The target is a peptidoglycan DD-metalloendopeptidase family protein from Betaproteobacteria.

Target sequence, possibly a single domain: MAASRARGVFIRARQGQEVKAIATGRVVFADWLRGFGNLLIVDHGGGYMSLYGNNEALRQPGDTVRAGDVVASVGASGGQEESGLYFEMRHQGKPFDPLQWAPPH

Starting nanobody, numbered sequentially along the chain: EVQLVESGGGLVQAGGSLRLFCAASGFTISNSPMAWLRQAPGKRREWVALIPKYDLTLYADSVKDRFTISRDNAKNTVSLQMNSLKPEDTAIYFCARVLPRNKFLWGQGTQVTVSS

A model of the two together, with the target as the first chain:
Amino acid sequence: MAASRARGVFIRARQGQEVKAIATGRVVFADWLRGFGNLLIVDHGGGYMSLYGNNEALRQPGDTVRAGDVVASVGASGGQEESGLYFEMRHQGKPFDPLQWAPPH
Amino acid sequence: EVQLVESGGGLVQAGGSLRLFCAASGFTISNSPMAWLRQAPGKRREWVALIPKYDLTLYADSVKDRFTISRDNAKNTVSLQMNSLKPEDTAIYFCARVLPRNKFLWGQGTQVTVSS
């Protein structure tokens, strides 16, 4: 689980594993940022956004994505067991637990 | 034609607060990712705060919980509220429009000096 200051999760995965969009949306940021590595941000509407860090982005700002589309691949900086995906959800700019966000059925 | 003009810098004691302002002209900030970066003497320019869209804000670990970036779309300005300032925060602070591939368009900067 993430540290008390962070609301995101780090998911260990092999470098190159596909990262899929969790929901339909539009890419609003895709660039390297110190502290996040390669960071992709998708705007899902309704004030919801998803953040995908420590990756290799396959999308550019302005791209539209659908749930399940491949949007990035897992990256690694060190080449040991440090590869993985940083993932975070925001609503109205505030982080929340991504496990609490499930589509209603 | 695009211009960013920073203001609000100055000398402040450690533990104090300061608010920086950035006036943008030649484009509308509401549709642009905006950032504050800083450059301390002898160091590389580093990002400190980013507001990519709407209310989403991101901060460098060194300033998290002390700095707040915000934008005022009506005035076409971005601001940085800096609280609990430390001597390590001494730097020239730059407002920037974020462009693809880690590029920035920034202004001349405003000096912030934090004395112990």
């Amino acid at each position: 689980m993430a540290a008390s200051r962070a609301r995101g999760v780090f998911i260990r995965a092999r470098q190159g594993q596909e990262v899929k969009a969790i929901a339909t949306g539009r890419v609003v940021f895709a660039d390297w940022l110190r502290g996040f590595g390669n960071l992709l941000i998708v705007d899902h509407g309704g004030g919801y956004m998803s953040l995908y860090g420590n990756n290799e982005a396959l999308r550019q700002p302005g791209d539209t994505v659908r749930a399940g589309d491949v949007v990035a691949s897992v990256g690694a900086s060190g080449g040991q067991e440090e590869s993985g995906l940083y993932f975070e959800m925001r609503h109205q700019g505030k982080p929340f637990d991504p496990l609490q966000w499930a589509p209603p059925h | 034609e695009v211009q960013l003009v920073e203001s609000g810098g100055g000398l402040v004691q450690a533990g104090g607060s300061l608010r920086l302002f950035c006036a943008a002209s030649g484009f509308t900030i509401s549709n642009s990712p905006m950032a504050w970066l800083r450059q301390a003497p002898g160091k590389r320019r580093e990002w400190v705060a980013l507001i990519p869209k709407y209310d989403l804000t991101l901060y460098a670990d060194s300033v998290k919980d002390r700095f707040t970036i915000s934008r005022d779309n009506a005035k076409n300005t971005v601001s940085l509220q800096m609280n609990s300032l430390k001597p390590e925060d001494t730097a020239i602070y730059f407002c920037a429009r974020v462009l693809p591939r880690n590029k920035f368009l920034w202004g001349q900067g405003t000096q912030v000096t934090v004395s112990s």

All structures and binding outcomes here are computed predictions; none comes from a laboratory measurement.

## Mutant 1: L99I

The binder's L99, in CDR3, only grazes target D31. What does L99I do to the starting design?

Prediction: The mutant scores about level with the start, which remains the incumbent, or best design so far. I99 grazes the same aspartate, so the branching of this side chain probably matters little.

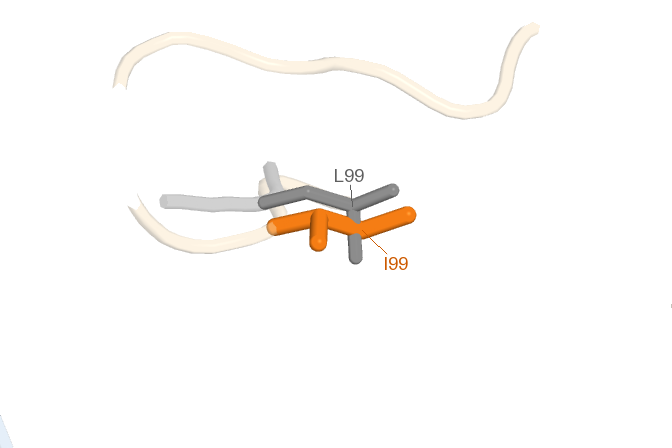
L99I in close-up, with the old side chain gray and the new one orange; target residues, blue when drawn, are too distant to appear here. Only one of the repeated predictions is pictured each time, with dashes for its possible hydrogen bonds; some don't hold up in repeat predictions, and the text doesn't count them.

## Mutant 2: P52L

In CDR2, P52 rests against target I41. How does P52L fare?

Prediction: It is predicted to bind better and becomes the incumbent. L52 keeps the contact with target I41, while binder L56 loses it, and binder Y54 gains packing against target D43, G47 and Q92. Replacing the rigid proline may let the loop settle while keeping a hydrophobic group against the isoleucine.

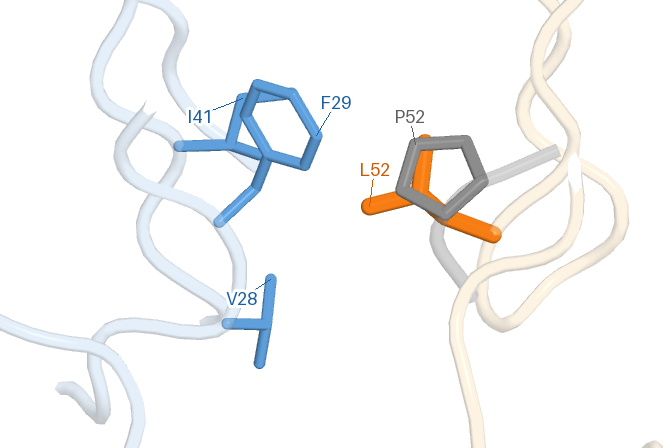
P52L beside target V28, F29 and I41.

## Mutant 3: L50Q, L52F, Y54K, N102R

Binder L50 lies against target F29, and L52 against target I41. Binder Y54 hydrogen bonds to target D43 and packs against it, G47, M49 and Q92, while CDR3's N102 brushes target A30. What follows from L50Q, L52F, Y54K and N102R together?

Prediction: The calculation strongly disfavors the mutant, and the incumbent stays. No reliable pose emerges. Disrupted hydrophobic packing in CDR2 is a plausible cause, but no single swap can be blamed.

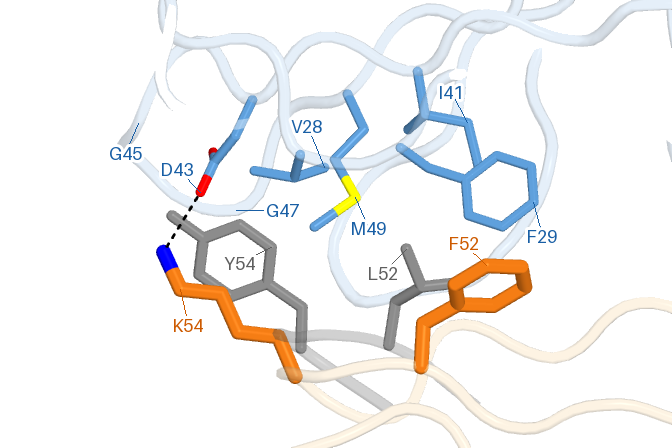
Y54K and L52F among target residues including F29, I41, D43 and M49.

## Mutant 4: D55L, T57Y, L58R, F104Y

In CDR2, D55 has no steady partner, T57 makes a backbone hydrogen bond to target R90, and L58 sits against target F36 and L51. CDR3's F104 grazes target D31. What happens with D55L, T57Y, L58R and F104Y?

Prediction: This set scores far below the incumbent and is dropped. L55, Y57 and Y104 make only glancing contacts, and the backbone bond is gone. R58 retains the packing, hydrogen bonds to target S4 and forms a salt bridge with target E88, but lies near the positive R90. That repulsion and the lost bond may outweigh the gains.

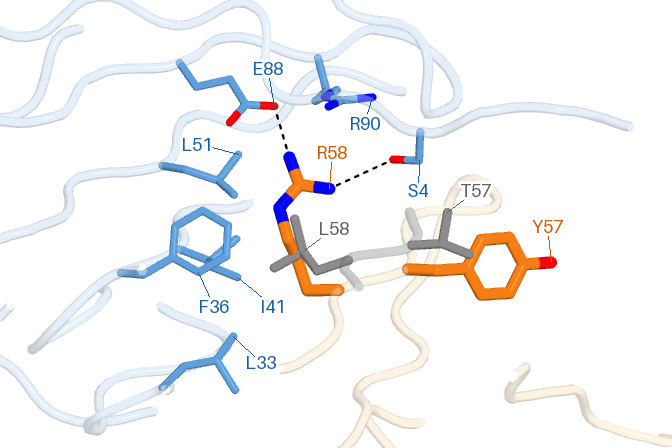
L58R and T57Y with target residues including S4, F36, L51, E88 and R90.

## Mutant 5: P100G

CDR3's P100 has no lasting contact with the target. Does P100G matter?

Prediction: Predicted binding is essentially unchanged, and the swap is not kept. G100 just reaches target P61. The loop does not seem to depend on proline's rigidity here.

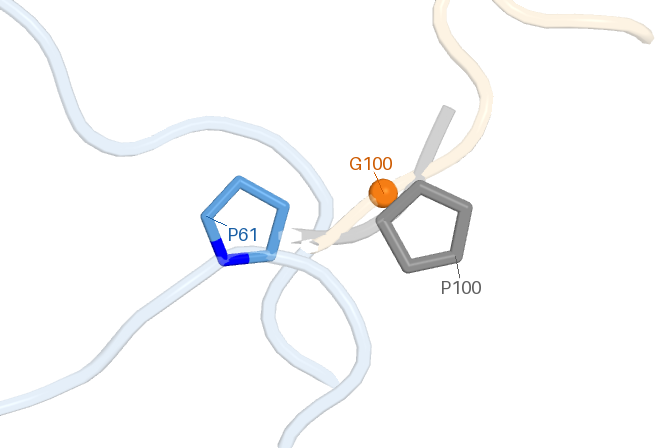
P100G near target P61, with the old binder laid onto the new pose.

## Mutant 6: Y54S

Binder Y54 hydrogen bonds to target D43 and nestles among D43, G47, M49 and Q92. What is the effect of Y54S?

Prediction: The mutant is predicted to bind far worse, so tyrosine stays. S54 only brushes target M49, and the pose shifts. Binder K53 loses its salt bridge to target D43, while L56 and L58 lose packing against target G93 and L51, respectively. Serine has a hydroxyl but lacks the ring's reach and surface, which probably anchor the loop.

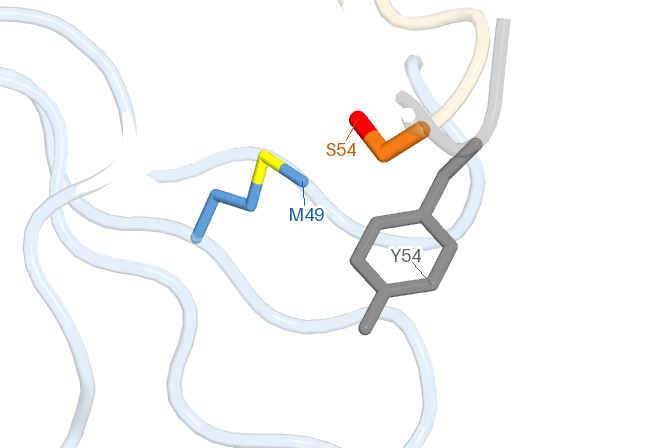
Y54S near target M49, with the old binder superimposed on the new pose.

## Mutant 7: F104D

Binder F104 makes only fleeting contact with target D31. What comes of F104D?

Prediction: The calculation favors it, and F104D joins P52L in the incumbent. D104 has no steady target partner, and the salt bridge from binder K53 to target D43 disappears. The contacts do not explain the gain, though they suggest that this bridge is dispensable.

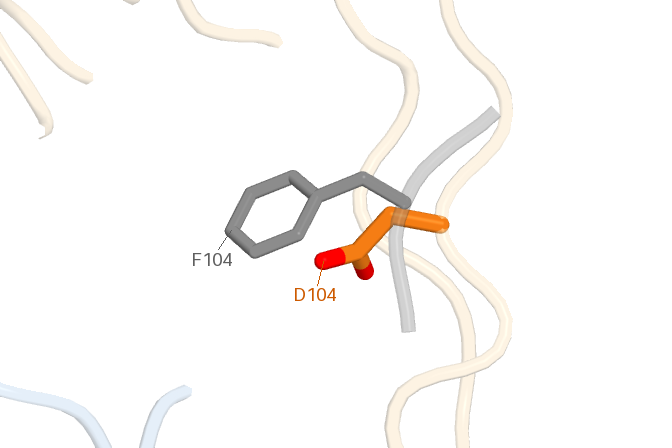
F104D, with the old binder laid onto the new pose and no target residue close enough to draw.

## Mutant 8: D55N, P100G, R101Y, N102G

Binder D55 has no stable contact. In CDR3, P100 leans on target G62, R101 shares a backbone-to-backbone hydrogen bond with target P61, and N102 skims target A30 and P61. How do D55N, P100G, R101Y and N102G fare together?

Prediction: The mutant scores above the incumbent, and all four swaps are carried forward. Y101 packs against target Q60 and D63, with a backbone hydrogen bond to Q60 and a hydrogen bond to D63. Binder V98 now rests on target P61. G100 touches the target lightly, while N55 and G102 have no steady partners. The glycines may give the tyrosine room to settle, but its contribution is not isolated.

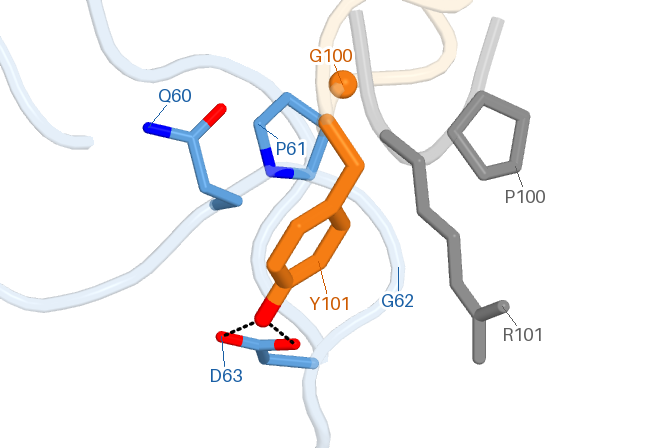
R101Y and P100G beside target Q60, P61, G62 and D63.

## Mutant 9: Y59L

CDR2's Y59 lightly touches target L33, R34 and F36. What does Y59L change?

Prediction: The calculation has no clear preference, and the incumbent stands. L59 still grazes target L33 and F36, suggesting a peripheral position where the ring adds little.

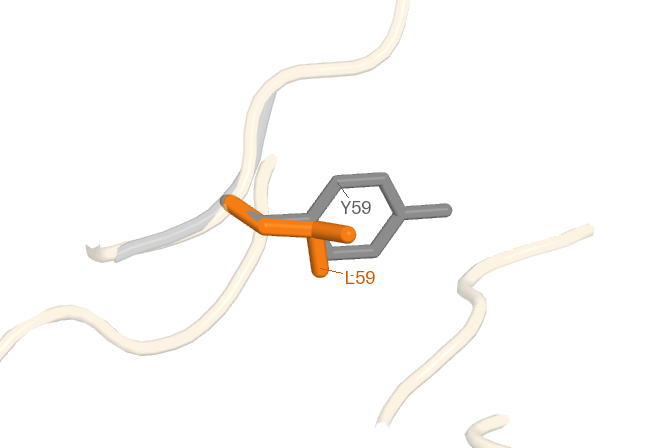
Y59L, with no target residue near enough to show.

## Mutant 10: L56D, Y59H, L99F, Y101D

Binder L56 lies against target M49, R90 and G93, and Y101 packs and bonds with target Q60 and D63. Binder Y59 skims target L33, R34 and F36, and L99 grazes target P61. What results from L56D, Y59H, L99F and Y101D?

Prediction: Much worse binding is predicted, and none is kept. D56 loses target M49, D101 has no steady contact, and H59 and F99 remain marginal. Binder Y54 parts from target D43, and V98 from target P61. Aspartate plausibly suits neither the target's hydrophobic M49 nor its acidic D63, though the effects cannot be separated.

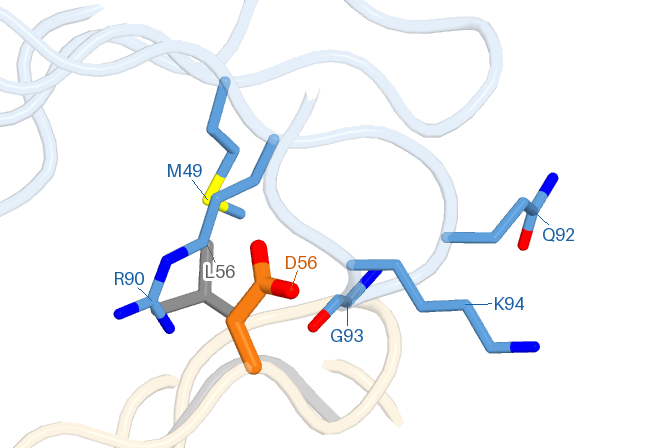
L56D with target M49, R90, Q92, G93 and K94.

## Mutant 11: L99I

In the remodelled CDR3, L99 brushes target P61. How does L99I do in this setting?

Prediction: It again scores level with the incumbent and is not adopted. I99 only skims target P61 and G62, probably too lightly for its shape to count.

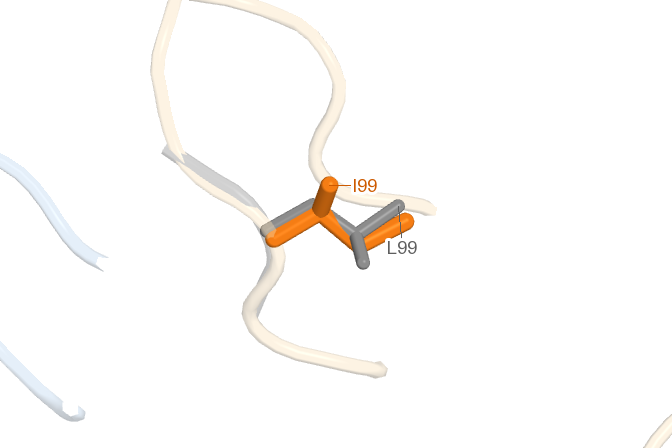
L99I, with no target residue within drawing range.

## Mutant 12: L52Y, Y54P, L58F, Y101W

Binder L52 contacts target I41 and M49, and Y54 holds target D43, G47, M49 and Q92. Binder L58 meets target F36 and L51, and Y101 engages target Q60 and D63. What do L52Y, Y54P, L58F and Y101W do?

Prediction: The mutant falls far below the incumbent and is discarded. It cannot be placed on the target with confidence. Proline removes the tyrosine's ring and hydroxyl, and the larger side chains may crowd the interface, but these causes are conjecture.

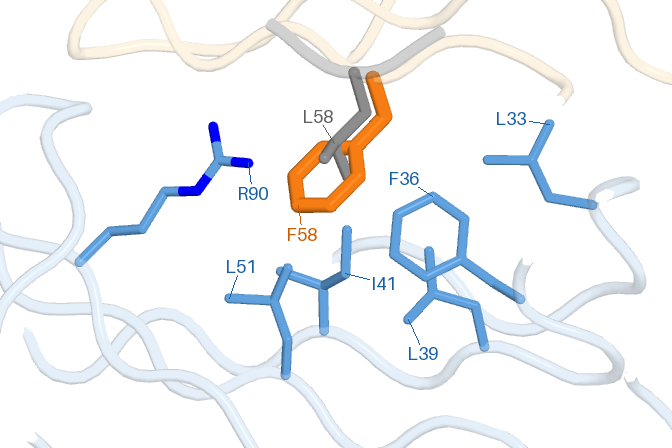
L58F amid target L33, F36, L39, I41, L51 and R90.

## Mutant 13: V98I

CDR3's V98 rests on target P61. What does the extra carbon of V98I bring?

Prediction: The mutant is predicted to bind about equally well, so valine stays. I98 reaches target F29 as well as P61. There seems to be room for a slightly larger group, but added contact need not mean an advantage.

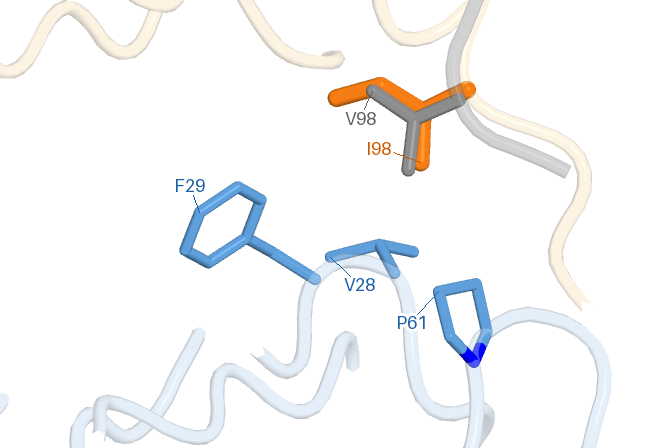
V98I next to target V28, F29 and P61.

## Mutant 14: L52Y, L58S, V98W, L99F

Binder L52 sits against target I41 and M49, and L58 against target F36 and L51. Binder V98 packs against target P61, which L99 merely grazes. How do L52Y, L58S, V98W and L99F fare?

Prediction: They are heavily disfavored by the calculation, leaving the incumbent in place. With no dependable pose, the new contacts are unknown. Serine may leave a hydrophobic patch uncovered, and the rings at binder positions 52 and 98 may be too bulky.

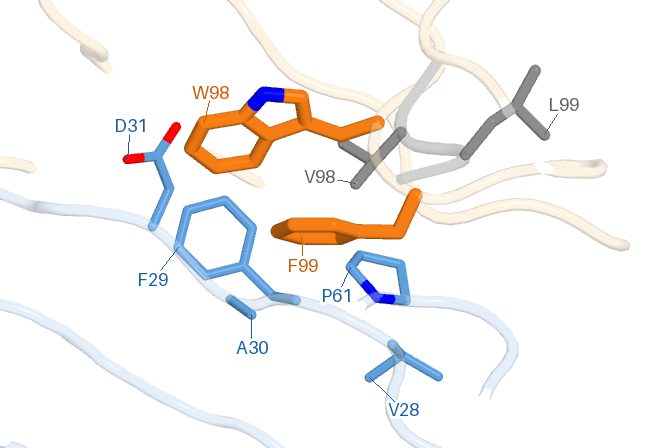
V98W and L99F laid onto the earlier design's pose, near target residues including F29, D31 and P61.

## Mutant 15: G100F

Binder G100 has only slight contact with target Q60 and P61. What happens with G100F?

Prediction: It is predicted to bind worse, and glycine is retained. F100 packs against target P61 and G62, and binder L50 gains target L33. However, binder V98 loses target P61, and Y101 loses its packing and backbone bond with target Q60. The ring appears to displace more useful contacts made by its neighbors.

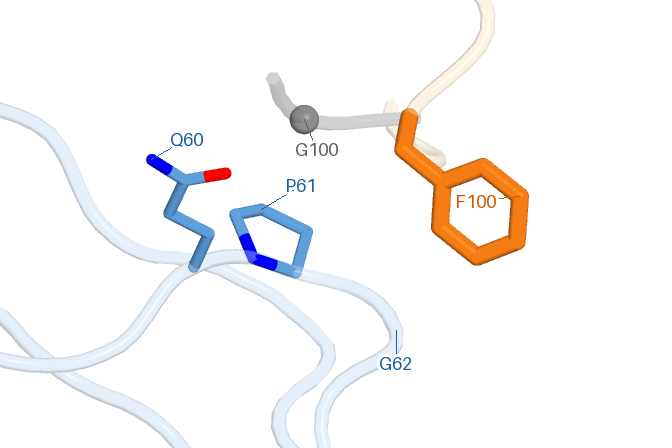
G100F beside target Q60, P61 and G62.

## Mutant 16: L56V

CDR2's L56 touches target M49, R90 and G93. Does L56V make a difference?

Prediction: The two designs score about the same, and leucine stays. V56 packs only against target M49, while binder Y54 picks up target G45. The methionine contact may be the part of this position's role that matters most.

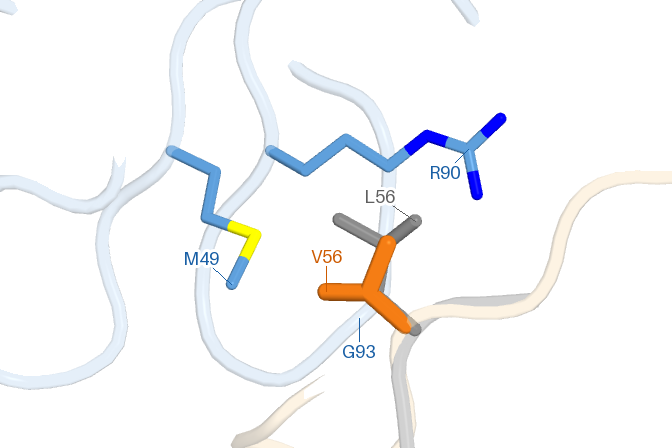
L56V with target M49, R90 and G93.

## Mutant 17: L52M

Binder L52 lies across target I41 and M49. How does L52M compare?

Prediction: It is neither favored nor disfavored, so the incumbent holds. M52 keeps target M49 and trades I41 for V28 and F29. This hydrophobic surface apparently accepts a flexible, nonpolar side chain in more than one arrangement.

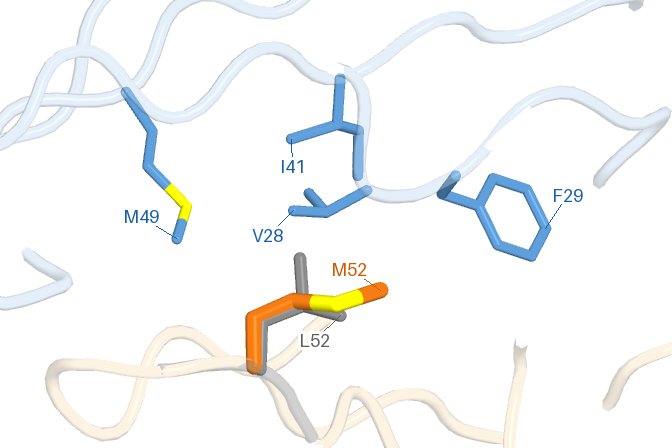
L52M among target V28, F29, I41 and M49.

## Mutant 18: L58F

Binder L58 is seated against target F36 and L51. What does L58F do alone?

Prediction: The swap scores far below the incumbent and is rejected. F58 keeps both partners and adds target I41 and R90. Yet binder T57 loses its backbone bond to target R90, and Y54 leaves target D43 to bond with the backbone of G47. The larger ring probably pushes CDR2 out of register.

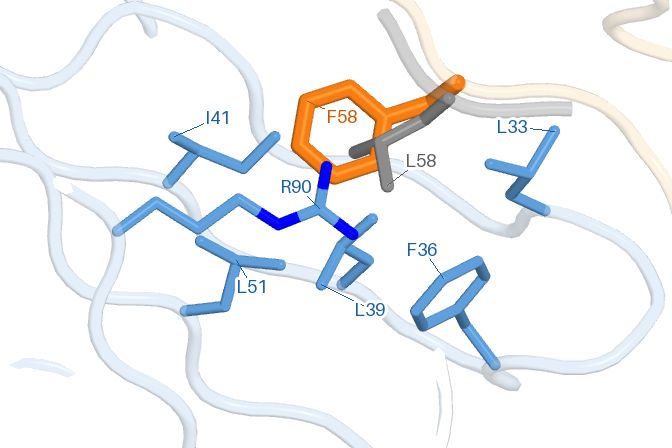
L58F surrounded by target L33, F36, L39, I41, L51 and R90.

## Mutant 19: L52I, L56F, L58R, L99M

In CDR2, L52 contacts target I41 and M49, L56 meets target M49, R90 and G93, and L58 covers target F36 and L51. Binder L99 brushes target P61. What follows from L52I, L56F, L58R and L99M?

Prediction: The mutant is predicted to bind far worse and is not kept. I52 and M99 preserve the earlier contacts, while F56 spreads onto target I41 and L51. R58 gives up the hydrophobic packing and pairs with target E88, close to the like-charged R90. Binder T57 loses its bond to target R90, and framework E46 its salt bridge to target R34. As in mutant 4, arginine is a suspect, though it is not tested alone.

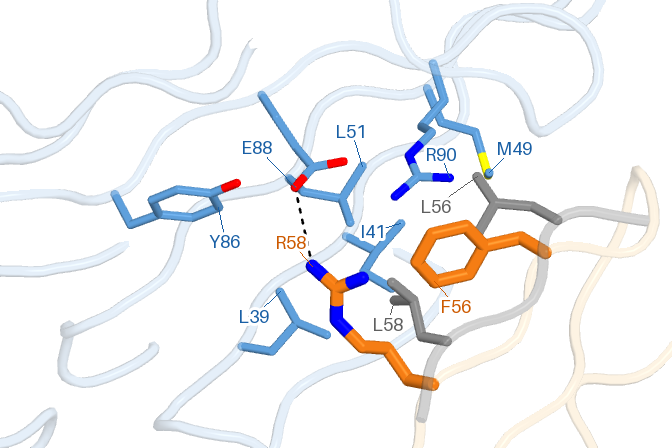
L58R and L56F with target residues including I41, M49, L51, E88 and R90.

## What the target wants

The best design is mutant 8, which carries P52L, D55N, P100G, R101Y, N102G and F104D. It is predicted to bind far better than the start, with a confidently modelled interface.

Final sequence: EVQLVESGGGLVQAGGSLRLFCAASGFTISNSPMAWLRQAPGKRREWVALILKYNLTLYADSVKDRFTISRDNAKNTVSLQMNSLKPEDTAIYFCARVLGYGKDLWGQGTQVTVSS

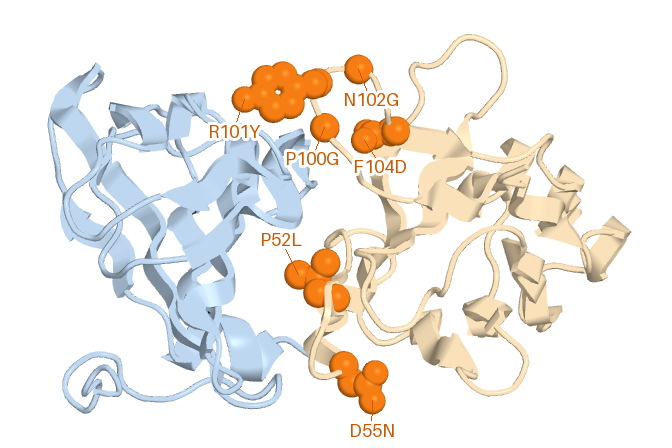
The final complex, with the target pale blue, the binder pale orange and side chains that differ from the start as orange spheres.

The predictions favor a largely hydrophobic CDR2 of closely matched size. Single swaps give the strongest support to binder Y54, which bonds to target D43 and packs against G47, M49 and Q92, and to binder L58 on target F36 and L51. Leucine or methionine serves at binder position 52, and leucine or valine at 56, both against target M49. Binder L50 covers target F29, and T57 makes a backbone bond to target R90.

In CDR3, the favored arrangement places Y101, flanked by glycines, against target Q60 and D63, although those swaps arrive as a group. Valine or isoleucine at binder position 98 covers target P61, and aspartate is preferred to phenylalanine at 104 for reasons the contacts do not reveal. Binder positions 59 and 99 tolerate the single swaps tried. The framework contributes untested contacts: E46 with target R34, W47 with target F29 and D31, and D61 with target R34 and G35.

The calculation disfavors serine at binder position 54 and phenylalanine at 58 or 100. Combined swaps also argue, less directly, against charges at 54, 56 and 58, aspartate at 101 and aromatic rings at 52. Overall, the predictions favor preserving the fit of neighboring residues over adding contacts through bulk.